# Recognition of a UPF0200 protein by a helical minibinder

An aspartate, one helical turn from a leucine, gave this site its character by setting a charge beside a nonpolar surface. Both belonged to the target, UPF0200 protein HVN34_04175 from Methanobacteriaceae.

Target sequence: MKVIGVTGMPGSGKGIVAGVAKSLGYEIIRMGDVIREEAKKRNAKIGDTAVQLRKDYGEFVVAERCIQKIKDISKDSSNHSDLFIIEGIRSPFEVEMFRENFPGFKVLSVNSSPDTRFRRLLNRKRADDSLDKSEFESRDKRELKFGIGEVIARADYMVPNEGSIKRFKNTIRSILNNGM

Starting minibinder, 68 residues: GPTEEDLENFKNQKKFLESLLKYVTKSYIKYKSAPKTKKSLFRYKVSLDAIKKTLERMEKLIEDFLKL

All structures and outcomes here were computed from models of the interface, and none was measured. Each round was compared with the baseline, the best design up to that point.

## The central face, from target Asp140 to Ile152

Round 1 changed binder tyrosine 44 to proline and glutamate 56 to aspartate, a pair predicted to be detrimental to binding. Tyr44 had rested against target Leu144, while Glu56 had no regular partner. The variant could not be placed reliably on the target, perhaps because proline disturbed the binder's second helix.

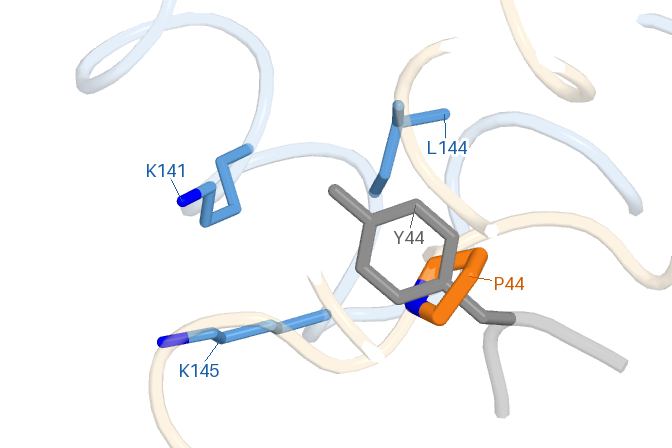
Tyrosine 44 to proline, overlaid on the earlier pose, with the old side chain gray, the new one orange, and target Lys141, Leu144 and Lys145 blue. The close-ups each come from a single predicted structure, whose polar contacts are dashed; only those that persist from model to model count as bonds in the text.

Following the mutation of binder tyrosine 23 to phenylalanine in round 2, predicted binding was reduced. Tyr23 had lain against target Pro114 and Asp140 and formed a hydrogen bond with the aspartate. Removing only its hydroxyl left no dependable binding mode, suggesting that this bond mattered.

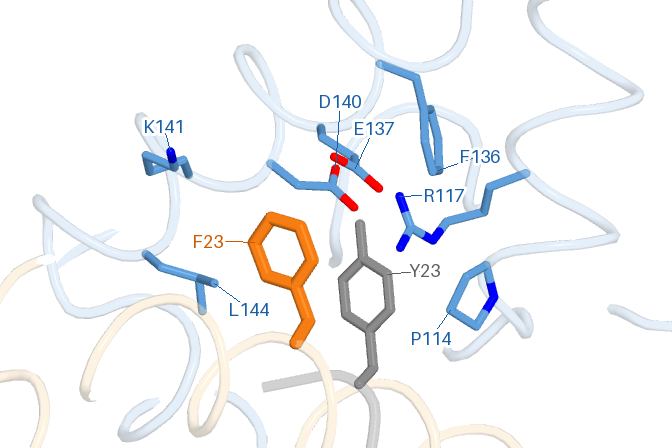
Tyrosine 23 to phenylalanine, beside target Pro114, Arg117 and Asp140.

In round 3, the form with binder tyrosine 23 changed to isoleucine performed worse than the baseline in the model. Its placement was also uncertain. Isoleucine offered neither a ring for target Pro114 nor a donor for Asp140.

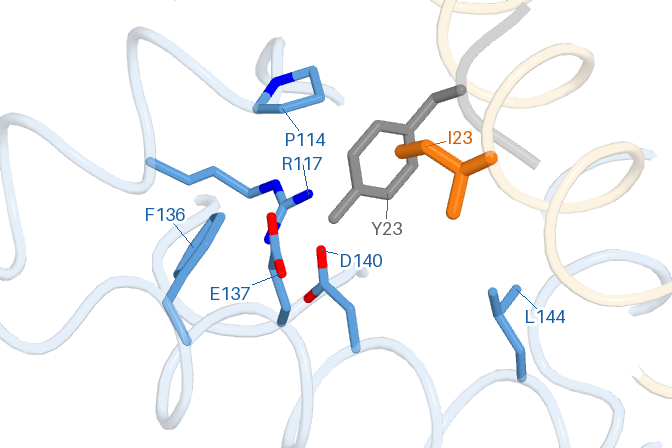
Tyrosine 23 to isoleucine, near target Pro114 and Asp140.

Round 4 combined binder glutamate 4 to lysine with leucine 20 to asparagine, and was predicted to harm binding. Glu4 had made no lasting contact, whereas Leu20 had met target Ile152. No convincing complex emerged. A polar amide probably suited that nonpolar partner poorly, although the mutations were not separated.

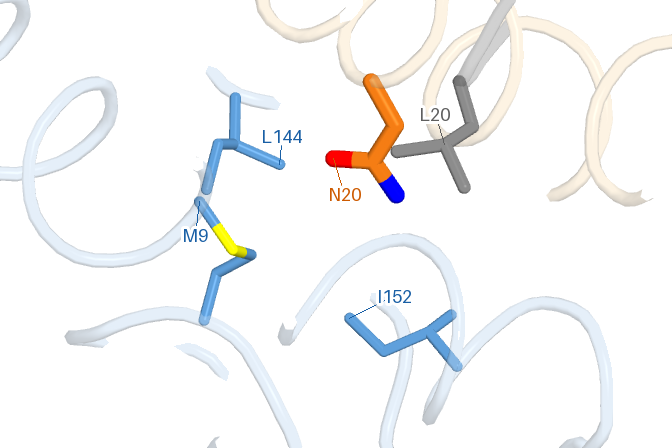
Leucine 20 to asparagine, with target Met9, Leu144 and Ile152.

After round 5 changed binder serine 27 to lysine and serine 47 to histidine, computed binding fell. Ser27 had grazed target Leu144, and Ser47 had sat against target Gly149 while hydrogen bonding to the Glu150 backbone. Either larger replacement might have crowded the interface, but the variant's position was unresolved.

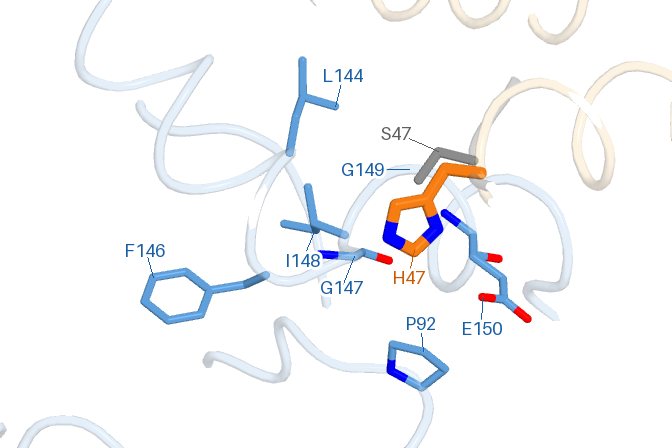
Serine 47 to histidine, overlaid on the earlier pose beside target Gly149 and Glu150.

The round 6 form, binder phenylalanine 16 to leucine, was predicted to perform below the baseline. Phe16 had covered target Asn111 and Ile152. Leucine gave no trustworthy arrangement, implying that hydrophobicity alone could not replace the broad ring.

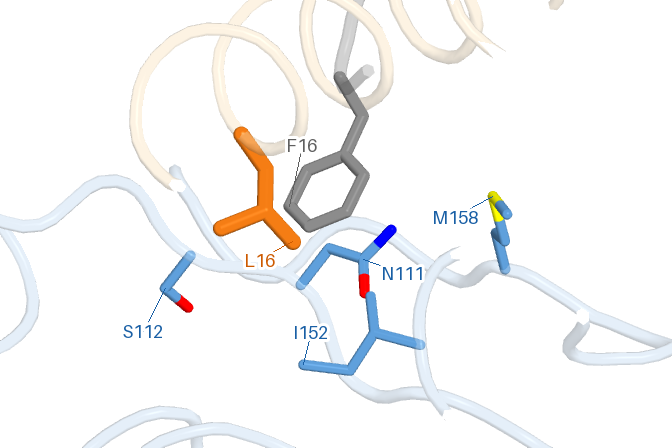
Phenylalanine 16 to leucine, near target Asn111, Ile152 and Met158.

Applied alone in round 7, binder tyrosine 44 to proline was predicted to be detrimental. The complex was again ill defined, so proline needed no second mutation to do damage. Lost packing against target Leu144 and a missing helical hydrogen bond were both plausible causes. The starting design remained the baseline.

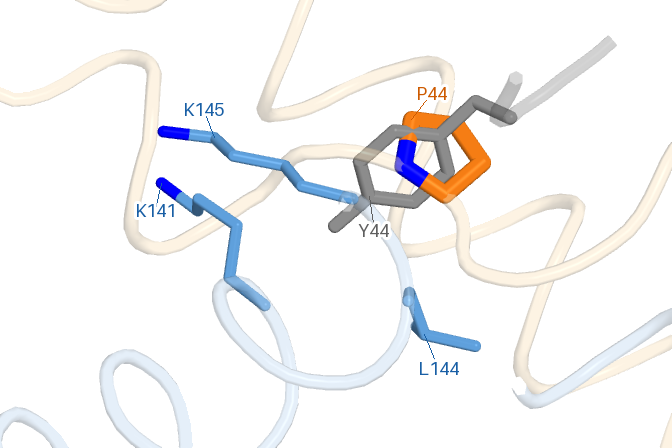
Tyrosine 44 to proline, superimposed on the earlier pose near target Leu144 and Lys145.

## Target Met158 and Arg154, and the binder's free surface

Following binder glutamine 13 to asparagine in round 8, predicted binding was greatly enhanced. Gln13 had simply leaned on target Met158. Asn13, one methylene shorter, kept that contact, touched target Pro160, and formed hydrogen bonds with Asn111 and the Met158 backbone. Binder Glu5 and Asn9 also reached target Arg167 and Pro160, respectively, suggesting that a shorter residue let the first helix settle closer. This variant became the baseline.

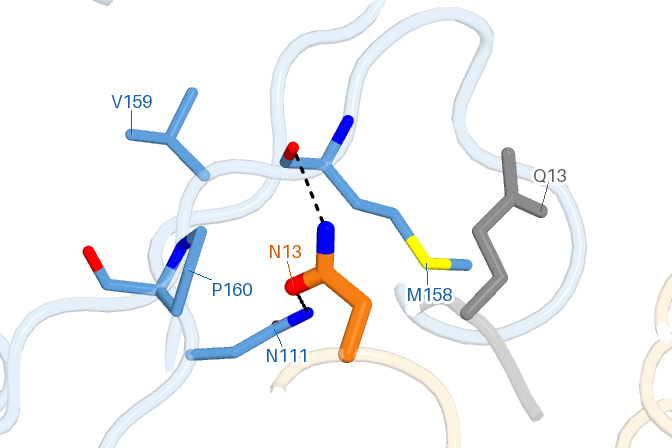
Glutamine 13 to asparagine, among target Asn111, Met158 and Pro160.

In round 9, the form with binder alanine 50 changed to glutamate fared far worse than the baseline in prediction. Ala50 had fitted against target Glu150 and Arg154. Glutamate gained a salt bridge to Arg154 but lost the Glu150 contact. Its bulk, or repulsion between the acids, may have outweighed the new pairing.

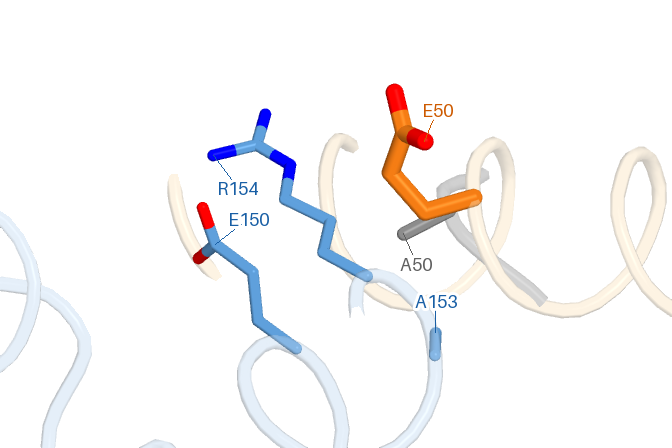
Alanine 50 to glutamate, beside target Glu150, Ala153 and Arg154.

Round 10 changed binder isoleucine 29 to asparagine and lysine 45 to glutamate, together predicted to benefit binding. Neither position contacted the target steadily, before or after. Elsewhere, binder Ser40 gained packing against target Lys145, binder Lys30 no longer approached the like charge of target Lys141, and binder Glu5 and Leu20 lost packing. These mixed shifts did not clearly explain the gain. Both mutations were carried forward.

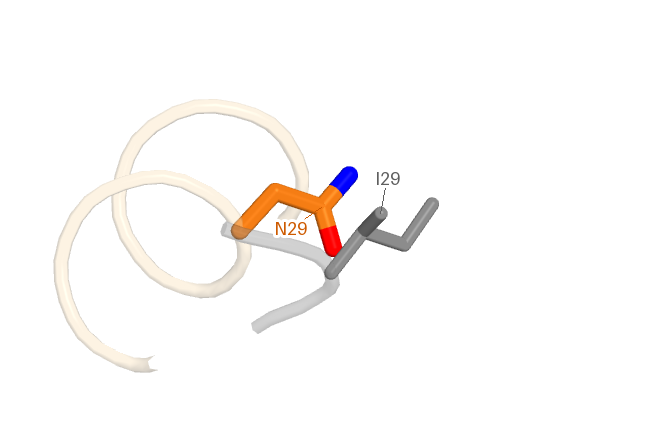
Isoleucine 29 to asparagine, with no target residue near enough to draw.

## Along the binder's first helix

After binder phenylalanine 16 to leucine and leucine 20 to alanine in round 11, modelled binding was sharply reduced. Phe16 had contacted target Asn111, Ser112 and Ile152, and Leu20 had brushed Ile152. With both side chains smaller, no reliable complex appeared, probably because too little nonpolar surface faced that isoleucine.

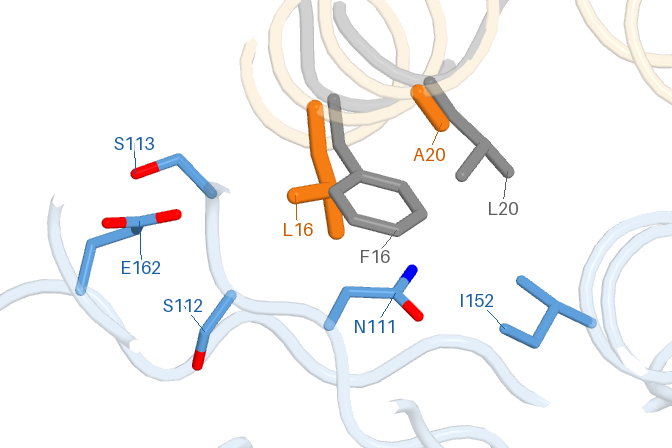
Phenylalanine 16 to leucine and leucine 20 to alanine, overlaid on the earlier pose near target Asn111, Ser112 and Ile152.

The round 12 form, binder asparagine 13 to histidine, was predicted to perform far below the baseline. Both residues touched target Met158, by then the only steady contact of Asn13. However, binder Leu17 shifted from target Met158 to Ala153, while binder Val46 and Ala50 lost target Glu150 and Arg154, respectively. The larger ring seemed to unsettle both helices.

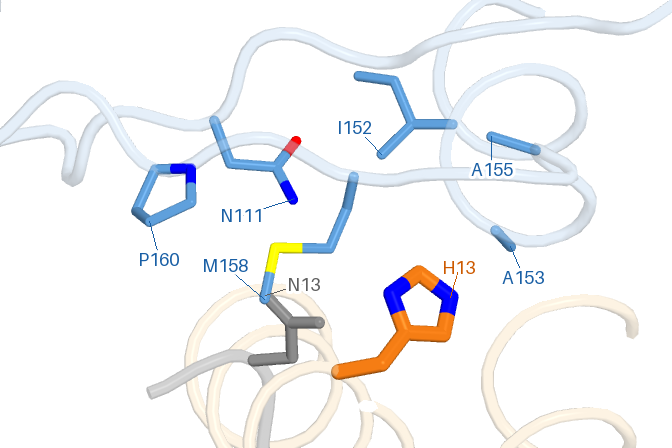
Asparagine 13 to histidine, with target Asn111, Ala153 and Met158.

In round 13, binder asparagine 9 to aspartate was predicted to impair binding. Asn9 had no persistent partner in this baseline, whereas aspartate met target Pro160 and formed a salt bridge with Arg167. Despite this and some other added packing, binder Ser40, Arg43 and Tyr44 lost contacts along target Leu144 to Phe146. Gains at the edge apparently cost more at the centre.

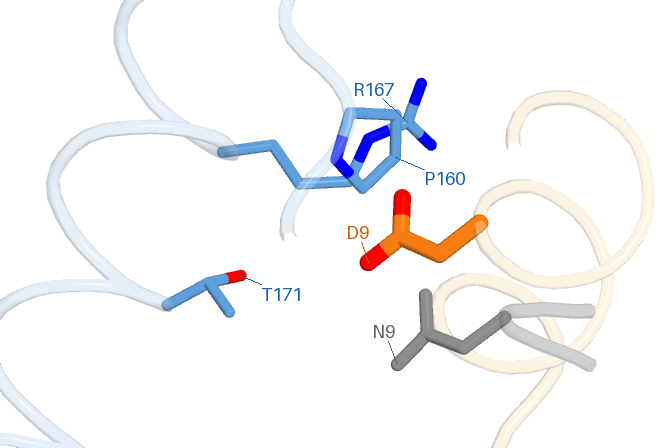
Asparagine 9 to aspartate, near target Pro160, Arg167 and Thr171.

Following binder glutamate 5 to threonine and tyrosine 23 to arginine in round 14, computed binding dropped steeply. Thr5 gave up a glancing contact with target Arg167. Arg23 retained target Pro114 and formed a salt bridge with Asp140, but brought its positive charge near target Arg117. Packing at target Lys145 and Phe146 also diminished. Repulsion may have contributed, though neither mutation was tested alone.

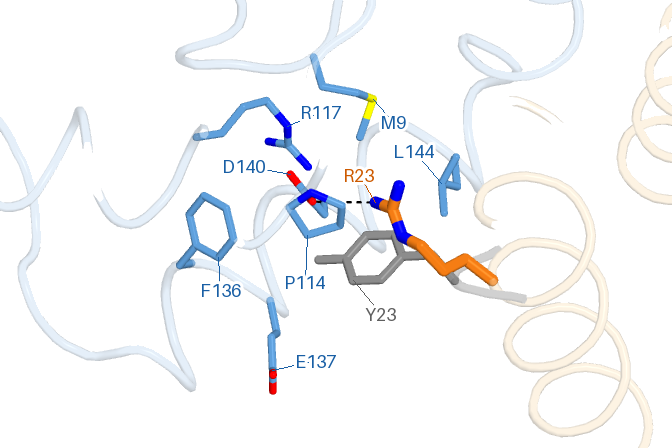
Tyrosine 23 to arginine, among target Pro114, Arg117 and Asp140.

## Around target Phe93, Glu150 and Met158

In round 15, the form with binder valine 46 changed to arginine performed better than the baseline in the model. Valine had touched only target Glu150. Arginine kept that contact, added a salt bridge to it and reached target Phe93, apparently offsetting the nearby like charge of Arg154. Binder Arg43 also gained a salt bridge to target Glu59 and a hydrogen bond to the Phe146 backbone. The mutation entered the baseline.

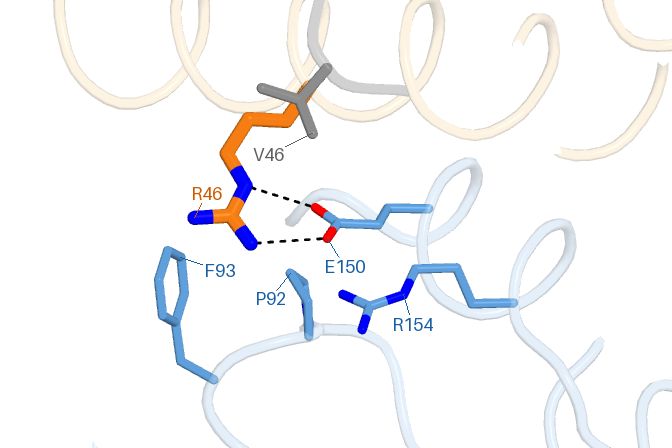
Valine 46 to arginine, beside target Phe93, Glu150 and Arg154.

Round 16 paired binder asparagine 13 to serine with phenylalanine 42 to methionine, and was predicted to be roughly neutral. Ser13 only skimmed target Met158, and Met42 touched target Phe93 as lightly as Phe42 had. Small size may therefore have mattered more at position 13 than the amide, although the two mutations could have offset each other. Neither was kept.

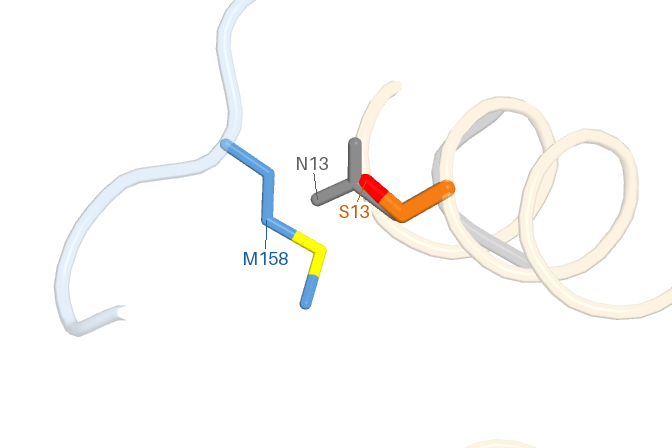
Asparagine 13 to serine, next to target Met158.

## The interface as a whole

The best design came from round 15 and carried glutamine 13 to asparagine, isoleucine 29 to asparagine, lysine 45 to glutamate and valine 46 to arginine. It was predicted to bind far better than the start, with a confidently modelled interface.

Final sequence: GPTEEDLENFKNNKKFLESLLKYVTKSYNKYKSAPKTKKSLFRYERSLDAIKKTLERMEKLIEDFLKL

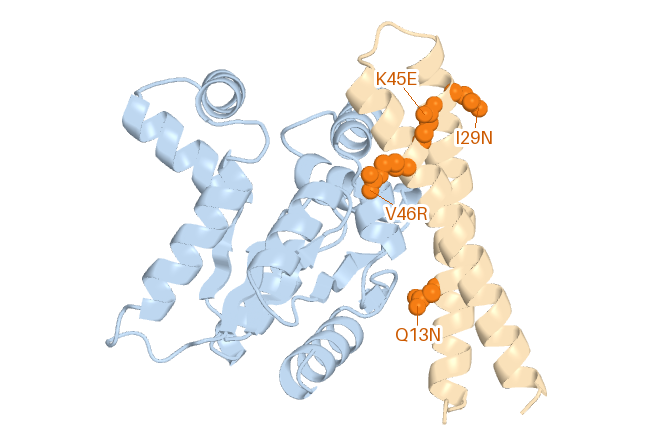
The final complex, with the target pale blue, the binder pale orange, and side chains differing from the start as orange spheres.

On the binder's first helix, the predictions favored a compact residue at 13 beside target Met158, phenylalanine at 16 and probably a nonpolar residue at 20 against target Ile152, and tyrosine at 23, offering a ring to target Pro114 and a hydroxyl to Asp140.

On the second helix, they favored tyrosine over proline at 44 against target Leu144, a long cationic side chain at 46 for target Glu150 and Phe93, and small residues at 50 and probably 47. Binder Arg43 and Thr54, never varied, supplied hydrogen bonds to the target backbone. Binder Asn29 and Glu45 were supported only as a pair.

The predictions argued against proline within the second helix, shrinking the side chains facing target Ile152, and bulk at binder position 13. They also disfavored salt bridges bought at the expense of existing packing, as in the variants charged at binder positions 9, 23 and 50.